# Nanobody design against a pyridoxamine 5'-phosphate oxidase-related, FMN-binding protein from Actinomycetes

Target sequence: MTTTRDEPHGKLPADHIAFLSGRRLGHLVTLRPNGWPHISNVLYHVDADQPIIRISVTDDRVKVRNLRQDPRAVLHVDGPDGWTWLAAEGIAELSPVAAQPDDPTVDELAEIYRSIRGEDHPDWSEFRTAMVAEKRLVLRIHIRRTYGLLRR

Starting nanobody (residues numbered sequentially along each chain): QVQLQESGGGLVQAGESLRLSCAASGGISRRFTMGWFRQAPGKEREFVASISLFLGLTYAMDFVKGRFTISRDNSKNTLYLQMNSLKPEDTAVYYCAAAKYYDVIGDEDEFDYWGQGTQVTVSS

The two are predicted to dock like this:
């Protein structure tokens, strides 16, 4: 799936994507079966070139169960001054759950870690084993629109 | 099962320091996130700080930033909160907490284990 200018209604402002890419902490909103929102802190990564939010999650968390039933998600991100903020709405895609230390899911989880930390994990073998033990998977949010208040 | 026991609370004057400790037992691992919460009389319990050794990250709320330092000695299964420049508004019961996931950032409902709390009273 391409994230270029031929996406329907998919042209996202470059300054919104830059804002998201420059941060790592956000509030993820998912929908419970009863329609009430669930909100939690997440560490996330967004490549400047693609409007996809990637988050490491565990299979048994409320946010994952909610997204399996209703894939609509919003990531809210605060700016540094308490007044600026952005919301990114999108549709969630869940990877397979990490099953082996060398599977593609764990490869993607390692890349997310490196992107958020800006450096290698000190022990990749320990990291990969932990991803399987914790039943980790990748949450990908394909951003459909963004809104908020930037620049004061 | 995991048990957490806080210590180090007490009565101090504004501007002074305290160091809280939390001894963890019963199968806690370096992959757990550990943190401190506090509850002032008549208030909701609020997140103070957390540490994930596995991620190499600490997080602290702005109201304590620069004054409180969280640390963890995995070899002793002990969590610490160094509290400097204490103010009367820091008066609260302080709770040690642990979450079985290494990437919990302060969402209270994701912390699985809780201590009984230790009272910190800061007089003006």
């Amino acid at each position: 799936m391409t994230t270029t200018r031929d996406e329907p209604h998919g042209k996202l402002p470059a300054d919104h994507i830059a804002f998201l890419s420059g941060r790592r902490l956000g509030h993820l909103v998912t929908l419970r079966p009863n329609g009430w929102p669930h909100i939690s802190n997440v560490l996330y990564h967004v490549d400047a070139d693609q409007p996809i939010i990637r988050i490491s999650v565990t299979d048994d968390r409320v946010k994952v169960r909610n997204l399996r039933q209703d894939p609509r998600a919003v990531l809210h991100v605060d700016g540094p001054d308490g007044w600026t903020w952005l919301a990114a709405e999108g549709i969630a895609e869940l990877s397979p759950v990490a099953a082996q230390p060398d599977d593609p899911t764990v490869d993607e989880l390692a890349e997310i870690y490196r992107s958020i930390r800006g450096e290698d994990h000190p022990d990749w073998s320990e990291f990969r084993t932990a991803m399987v033990a914790e039943k980790r998977l990748v949450l990908r949010i394909h951003i459909r629109r963004t809104y908020g208040l930037l620049r004061r | 099962q995991v048990q957490l026991q806080e210590s180090g609370g007490g009565l101090v004057q504004a501007g002074e320091s305290l160091r809280l400790s939390c001894a963890a037992s019963g199968g806690i691992s370096r992959r757990f996130t550990m943190g401190w919460f506090r509850q002032a009389p008549g208030k909701e319990r609020e997140f103070v700080a957390s540490i994930s050794l596995f991620l190499g990250l600490t997080y602290a709320m702005d109201f304590v930033k620069g004054r409180f330092t969280i640390s963890r000695d995995n070899s002793k299964n002990t969590l610490y909160l160094q509290m400097n420049s204490l103010k009367p508004e820091d008066t609260a019961v302080y709770y040690c907490a642990a979450a079985k996931y290494y990437d919990v950032i302060g969402d209270e409902d994701e912390f699985d284990y809780w201590g009984q709390g230790t009272q910190v009273t800061v007089s003006s």

All structures here were computer models, and all effects on binding were predicted from them rather than measured.

## CDR3 at the target's strands, and position 58 of CDR2

Round 1 put glutamate in place of the binder's Asp107 in CDR3, whose contacts were unknown because the starting design could not be placed reliably on the target. The ranking stayed about level, and the starting design remained the current lead. Glu107 only grazed the target's Ser40 and Asn41, apparently too little to matter.

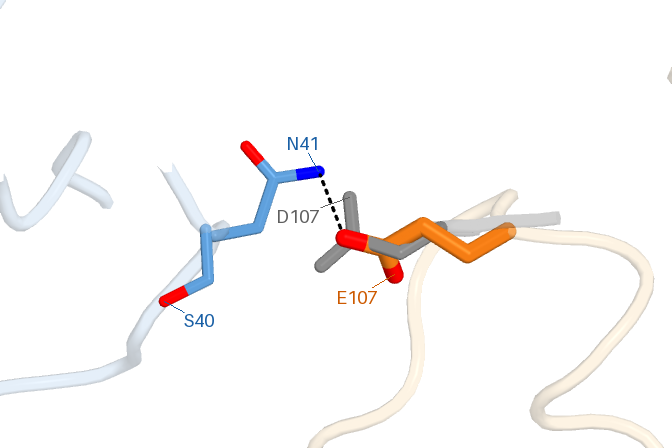
Glutamate in place of Asp107 near the target's Ser40 and Asn41, with the old side chain gray, the new one orange and target residues blue. Dashes in these pictures mark polar contacts in a single prediction; the discussion ignores those that don't recur across predictions.

Round 2 tried serine in place of the binder's Thr58 in CDR2, again with no reliable contacts to start from. This design ranked higher and became the current lead. Ser58 made no consistent contact with the target, so the contacts did not explain the gain.

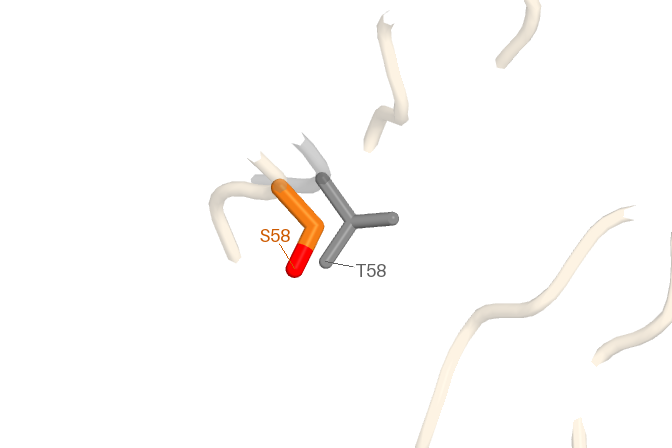
Serine in place of the binder's Thr58, with no target residue close enough to draw.

In the current lead, Ile105 of CDR3 rested on the target's strand residues Leu25, Asn41, Val42 and Leu43. Round 3 put tyrosine in place of Ile105. Predicted binding was weaker, and the mutation was dropped. The model no longer settled on a dependable pose, perhaps because this largely hydrophobic patch suited a compact aliphatic group better than a long aromatic one.

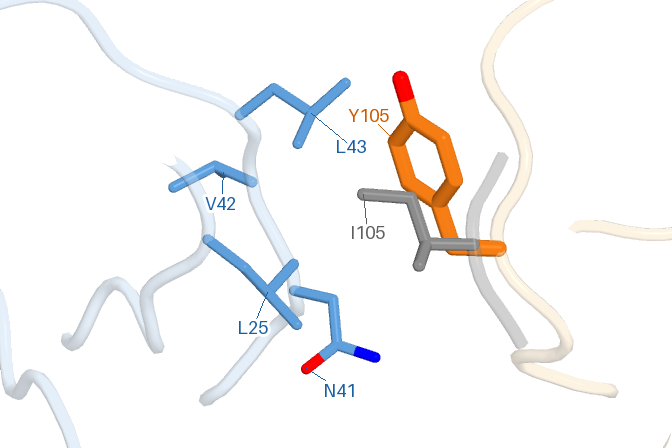
Tyrosine in place of Ile105, with the target's Leu25, Asn41, Val42 and Leu43.

## CDR2 and CDR1 at the target's helices

Round 4 introduced tryptophan in place of Phe54 in CDR2. The phenylalanine lay against the target's His121, Glu126 and Phe127, with a backbone hydrogen bond to Tyr113. The modelled interaction got much stronger, making this the current lead.

Trp54 kept those contacts, reached the target's Ala130 and added a backbone hydrogen bond to Arg117, while the binder's Tyr102 gained packing on Tyr113. In exchange, the binder lost Arg31's contact with Ala130, Leu55's backbone bond to Arg117 and Tyr101's hydrogen bond to Asp60. The larger ring probably filled the space by the helices more completely.

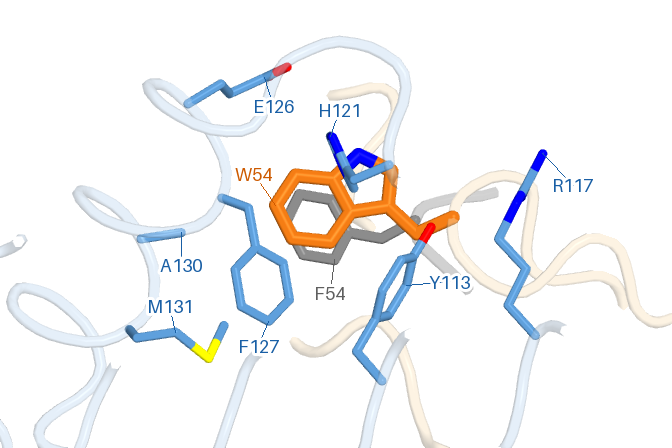
Tryptophan in place of Phe54, among the target's Tyr113, Arg117, His121, Glu126, Phe127 and Ala130.

Round 5 combined lysine in place of Arg31 in CDR1 with phenylalanine in place of Tyr59 in CDR2. Arg31 had formed a salt bridge with the target's Glu134, and Tyr59 had no lasting contact. The pair ranked higher, and both were carried forward. Lys31 preserved the bridge and also lay against Ala130, while Phe59 brushed the target's Leu43. Either nonpolar contact could have helped, but their effects could not be separated.

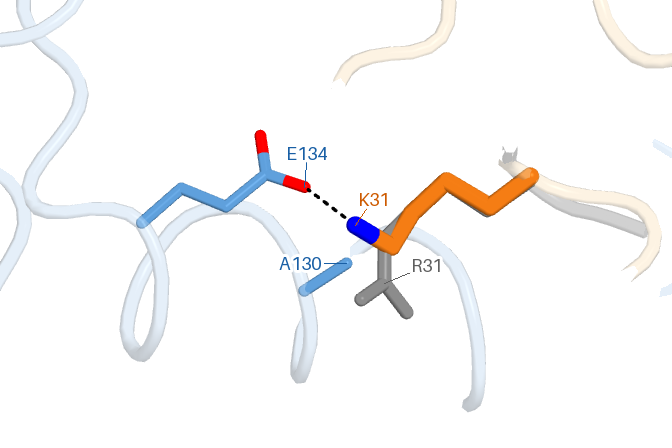
Lysine in place of Arg31, beside the target's Ala130 and Glu134.

## The middle of CDR3, and position 59 of CDR2

The binder's Asp103 formed a salt bridge with the target's Arg136, and round 6 tested glutamate in its place. The design ranked lower and was set aside. Glu103 still paired with Arg136 and also reached Arg61, so the contacts alone did not account for the loss. The longer side chain may have been more costly to hold still.

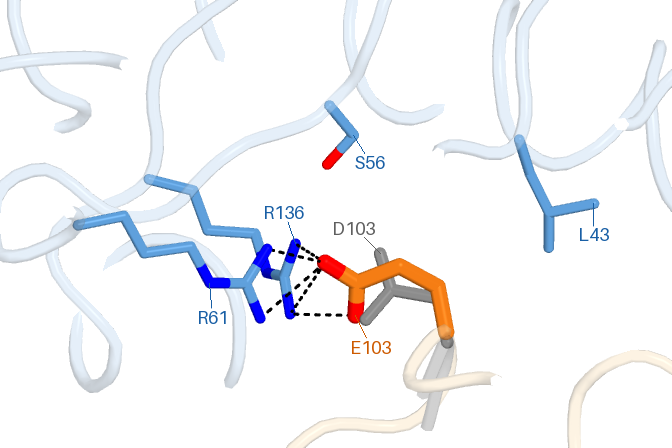
Glutamate in place of Asp103, near the target's Arg61 and Arg136.

Round 7 put glutamine in place of the binder's Tyr102, which nestled against the target's Tyr113, Phe127, Met131 and Arg136. Predicted binding was far weaker, so tyrosine stayed. No reliable pose emerged. A flexible polar amide was probably a poor substitute for a ring among these aromatic and sulfur-containing neighbours.

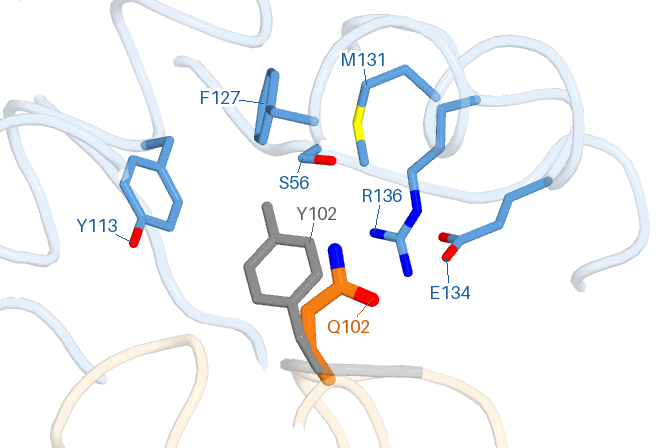
Glutamine in place of Tyr102, with the target's Tyr113, Phe127, Met131 and Arg136.

Round 8 paired proline in place of the binder's Phe59, which lightly touched the target's Leu43, with asparagine in place of Asp107, which hydrogen-bonded to Asn41. The modelled interaction got weaker, and neither was kept.

Pro59 had no steady partner, and Asn107 bonded to the backbone of Asn41. The binder's Leu57 left the target's Arg24, although Ile105 gained a backbone bond to Asn41 and Glu110 a salt bridge to Lys63. Proline may have distorted CDR2, but the lost charge at 107 could equally have been responsible.

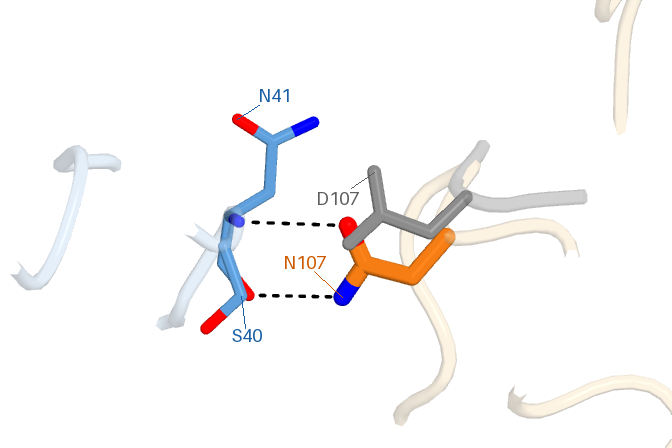
Asparagine in place of Asp107, near the target's Ser40 and Asn41.

Round 9 tried isoleucine in place of Tyr102, the binder's ring against the target's Tyr113, Phe127, Met131 and Arg136. It ranked much lower and was discarded. As with glutamine, the pose became uncertain. Since neither a polar nor an aliphatic replacement served, the site probably depended on tyrosine's broad, flat shape more than on hydrophobicity alone.

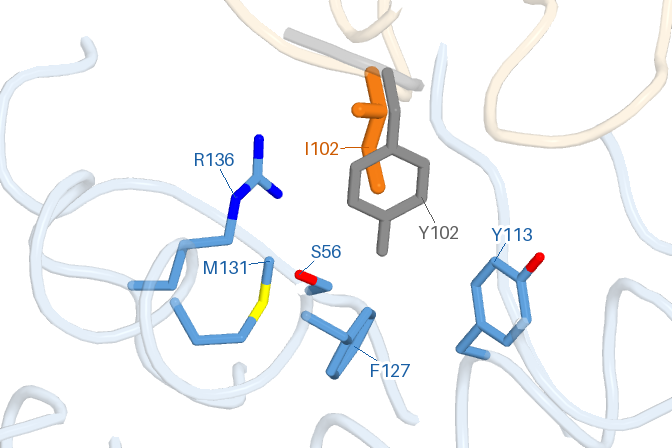
Isoleucine in place of Tyr102, with the target's Tyr113, Phe127, Met131 and Arg136.

## Side chains facing the helices and strands

Round 10 put phenylalanine back in place of the binder's Trp54, which covered the target's His121, Glu126, Phe127 and Ala130 and made backbone hydrogen bonds to Tyr113 and Arg117. The modelled interaction got much weaker, and tryptophan was retained.

Phe54 lacked the Ala130 contact and the Arg117 bond. The binder's Tyr102 also came away from Tyr113 and Phe127, and Lys31 from Glu134. New links from Arg30 to the target's Glu126 and from Tyr101 to Asp60 did not compensate. Together with round 4, this suggested that tryptophan helped seat the neighbouring loops as well as its own.

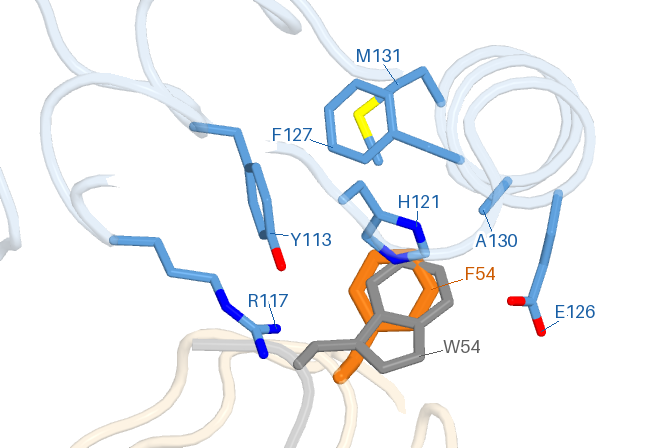
Phenylalanine in place of Trp54, among the target's Tyr113, Arg117, His121, Glu126, Phe127 and Ala130.

In round 11 came proline in place of the binder's Ile105, then in contact with the target's Leu25, Asn41 and Val42. The design ranked far lower and was not pursued. Pro105 merely skimmed Asn41. The binder's Trp54 lost Glu126 and Ala130 while gaining packing on Tyr113, Leu57 lost Arg24, and Glu110 gained a bridge to Lys63. Proline was probably too short and rigid for the patch, where tyrosine had seemed too bulky.

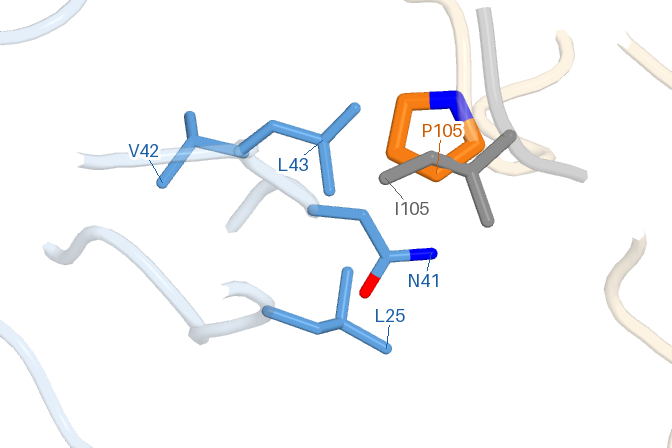
Proline in place of Ile105, with the target's Leu25, Asn41, Val42 and Leu43.

Round 12 made two binder mutations: serine in place of Leu53, which just reached the target's Arg117, and tryptophan in place of Tyr101, which leaned on the target's Thr58, Arg61 and Glu134. Predicted binding was much weaker, and both were dropped. Each new residue touched the same partners as the old, leaving the loss unexplained. Leucine may have supported the shape of CDR2, or tryptophan may have fitted awkwardly, but neither mutation was tested alone.

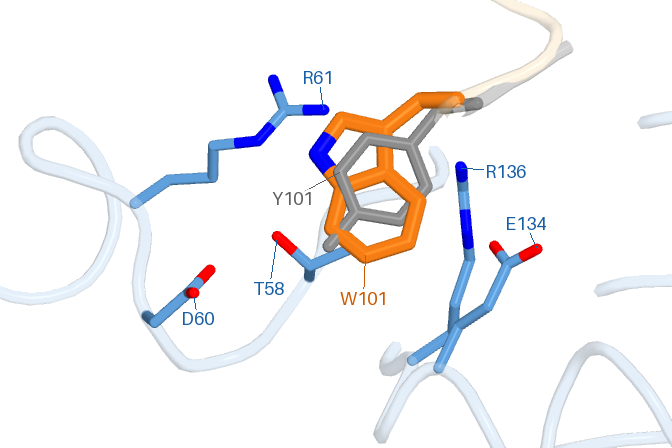
Tryptophan in place of Tyr101, near the target's Thr58, Arg61 and Glu134.

## CDR3 at the target's Arg61 loop

Round 13 placed glutamine at the binder's Glu110, which formed a salt bridge with the target's Arg61. The ranking was essentially unchanged, and the current lead kept its glutamate. Gln110 had no persistent contact, implying that the bridge contributed little, as is common for charge pairs exposed to water.

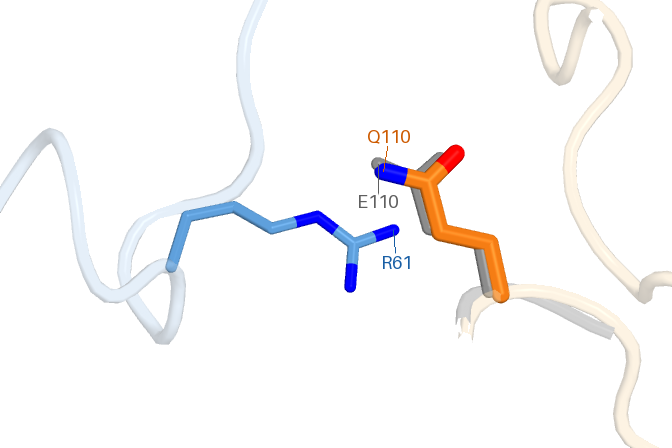
Glutamine in place of Glu110, near the target's Arg61.

## CDR2 beside the target's Tyr113 and Arg117

Round 14 tried arginine in place of the binder's Leu55, which sat against the target's Tyr113. It ranked far lower and was rejected. Arg55 formed salt bridges with the target's Asp123 and Glu126 in a shifted pose, where the binder's Tyr102 met His121 and Asp112 paired with Arg61. Trp54 lost its backbone bonds to Tyr113 and Arg117, and Lys31 its bridge to Glu134. The new charge pairs apparently could not replace the original fit.

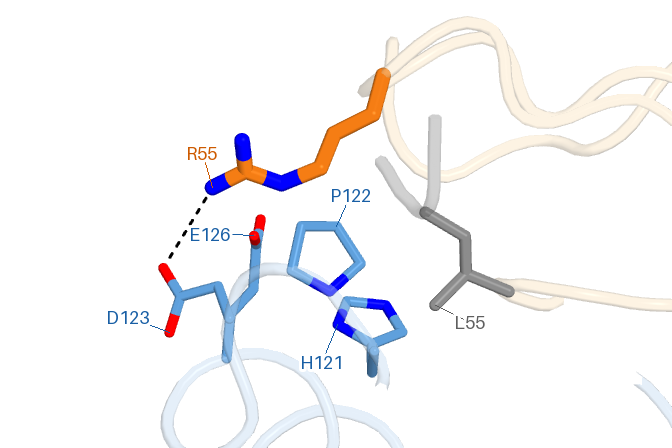
Arginine in place of Leu55, with the old binder laid onto the new pose, near the target's His121, Asp123 and Glu126.

Round 15 gave the same Tyr113 contact the opposite charge, with glutamate in place of Leu55. The modelled interaction again got much weaker, so leucine stayed. Glu55 lay against the target's Leu43 instead, while the binder's Leu57 lost Arg24 and Tyr102 lost Phe127. The poor showing of either charge pointed to a preference for nonpolar packing here.

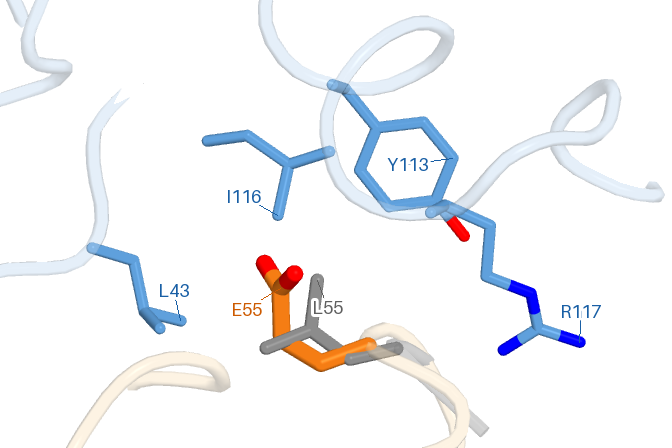
Glutamate in place of Leu55, near the target's Leu43, Tyr113, Ile116 and Arg117.

Round 16 combined arginine in place of the binder's Lys31, which touched Ala130 and bridged to Glu134, with aspartate in place of Leu55, the neighbour of the target's Tyr113. Predicted binding was weaker, and the current lead stood.

Arg31 kept Ala130 but lost the bridge. Asp55 hydrogen-bonded to Tyr113 and formed a salt bridge with Arg117. The binder's Arg30 and Lys100 paired with the target's Glu126 and Asp60, and Leu57 moved from Arg24 to Arg117. Trp54, however, lost its backbone bonds to Tyr113 and Arg117. The result fitted a dislike of charge at 55, though Arg31 may have shared the blame.

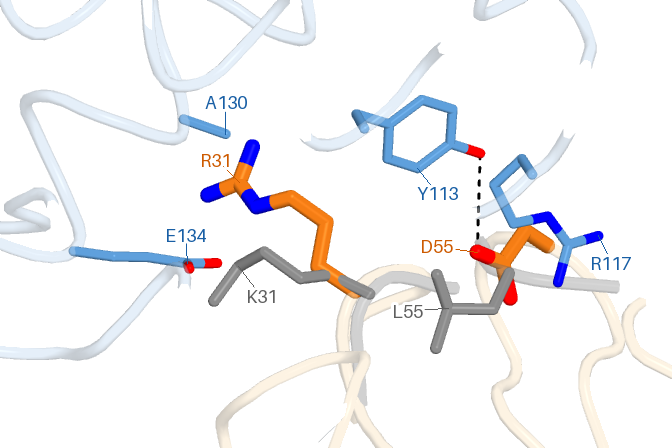
Aspartate in place of Leu55 and arginine in place of Lys31, with the old binder laid onto the new pose, near the target's Tyr113, Arg117, Ala130 and Glu134.

Round 17 tested lysine in place of the binder's Leu53, which made only glancing contact with the target's Arg117. The design ranked much lower and was not kept. In a shifted pose, Lys53 paired with the target's Glu134 but lay close to the like charge of Arg136. The binder's Arg30 gained His121 and Glu126, and Trp54 gained Met131, yet Trp54's backbone bonds to Tyr113 and Arg117 disappeared, as did Lys31's bridge. Lysine may have displaced Lys31 from Glu134. Considered with round 12, this hinted that Leu53 mattered more for positioning CDR2 than for direct contact.

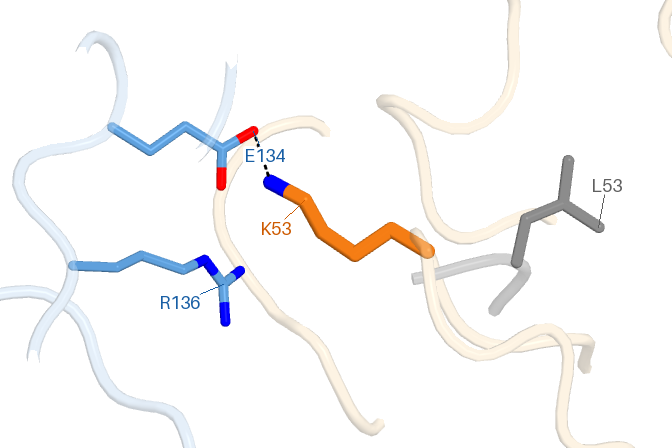
Lysine in place of Leu53, with the old binder laid onto the new pose, near the target's Glu134 and Arg136.

## The resulting interface

The best design came from round 5, with lysine in place of Arg31, tryptophan in place of Phe54, serine in place of Thr58 and phenylalanine in place of Tyr59. It ranked far higher than the start, and its interface was predicted with confidence.

Its sequence: QVQLQESGGGLVQAGESLRLSCAASGGISRKFTMGWFRQAPGKEREFVASISLWLGLSFAMDFVKGRFTISRDNSKNTLYLQMNSLKPEDTAVYYCAAAKYYDVIGDEDEFDYWGQGTQVTVSS

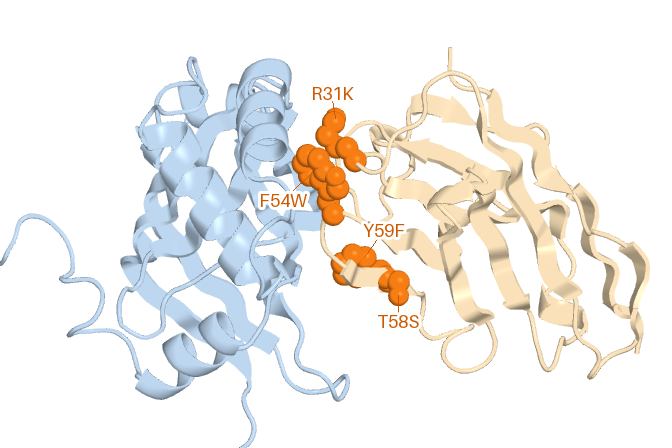
The whole final complex, with the target pale blue, the binder pale orange and the side chains that differ from the start as orange spheres.

The predictions favored large aromatic side chains against the target's helices: tryptophan at binder position 54, by His121, Glu126, Phe127 and Ala130, and tyrosine at 102, by Tyr113, Phe127, Met131 and Arg136. They favored aliphatic side chains alongside, with leucine at 53, leucine at 55 against Tyr113, and isoleucine at 105 on the strand residues Leu25, Asn41 and Val42.

Around that core, the preferred design paired the binder's Asp103 with Arg136 and Lys31 with Glu134, and rested Tyr101 on the target's Thr58, Arg61 and Glu134. The evidence for Lys31 and Tyr101 came only from paired mutations, and the charge at binder position 110 appeared dispensable.

The models argued against a smaller ring at 54, glutamine or isoleucine at 102, a longer acid at 103, tyrosine or proline at 105, lysine at 53 and either charge at 55. Above all, they favored preserving close packing and Trp54's backbone hydrogen bonds to Tyr113 and Arg117 over adding salt bridges.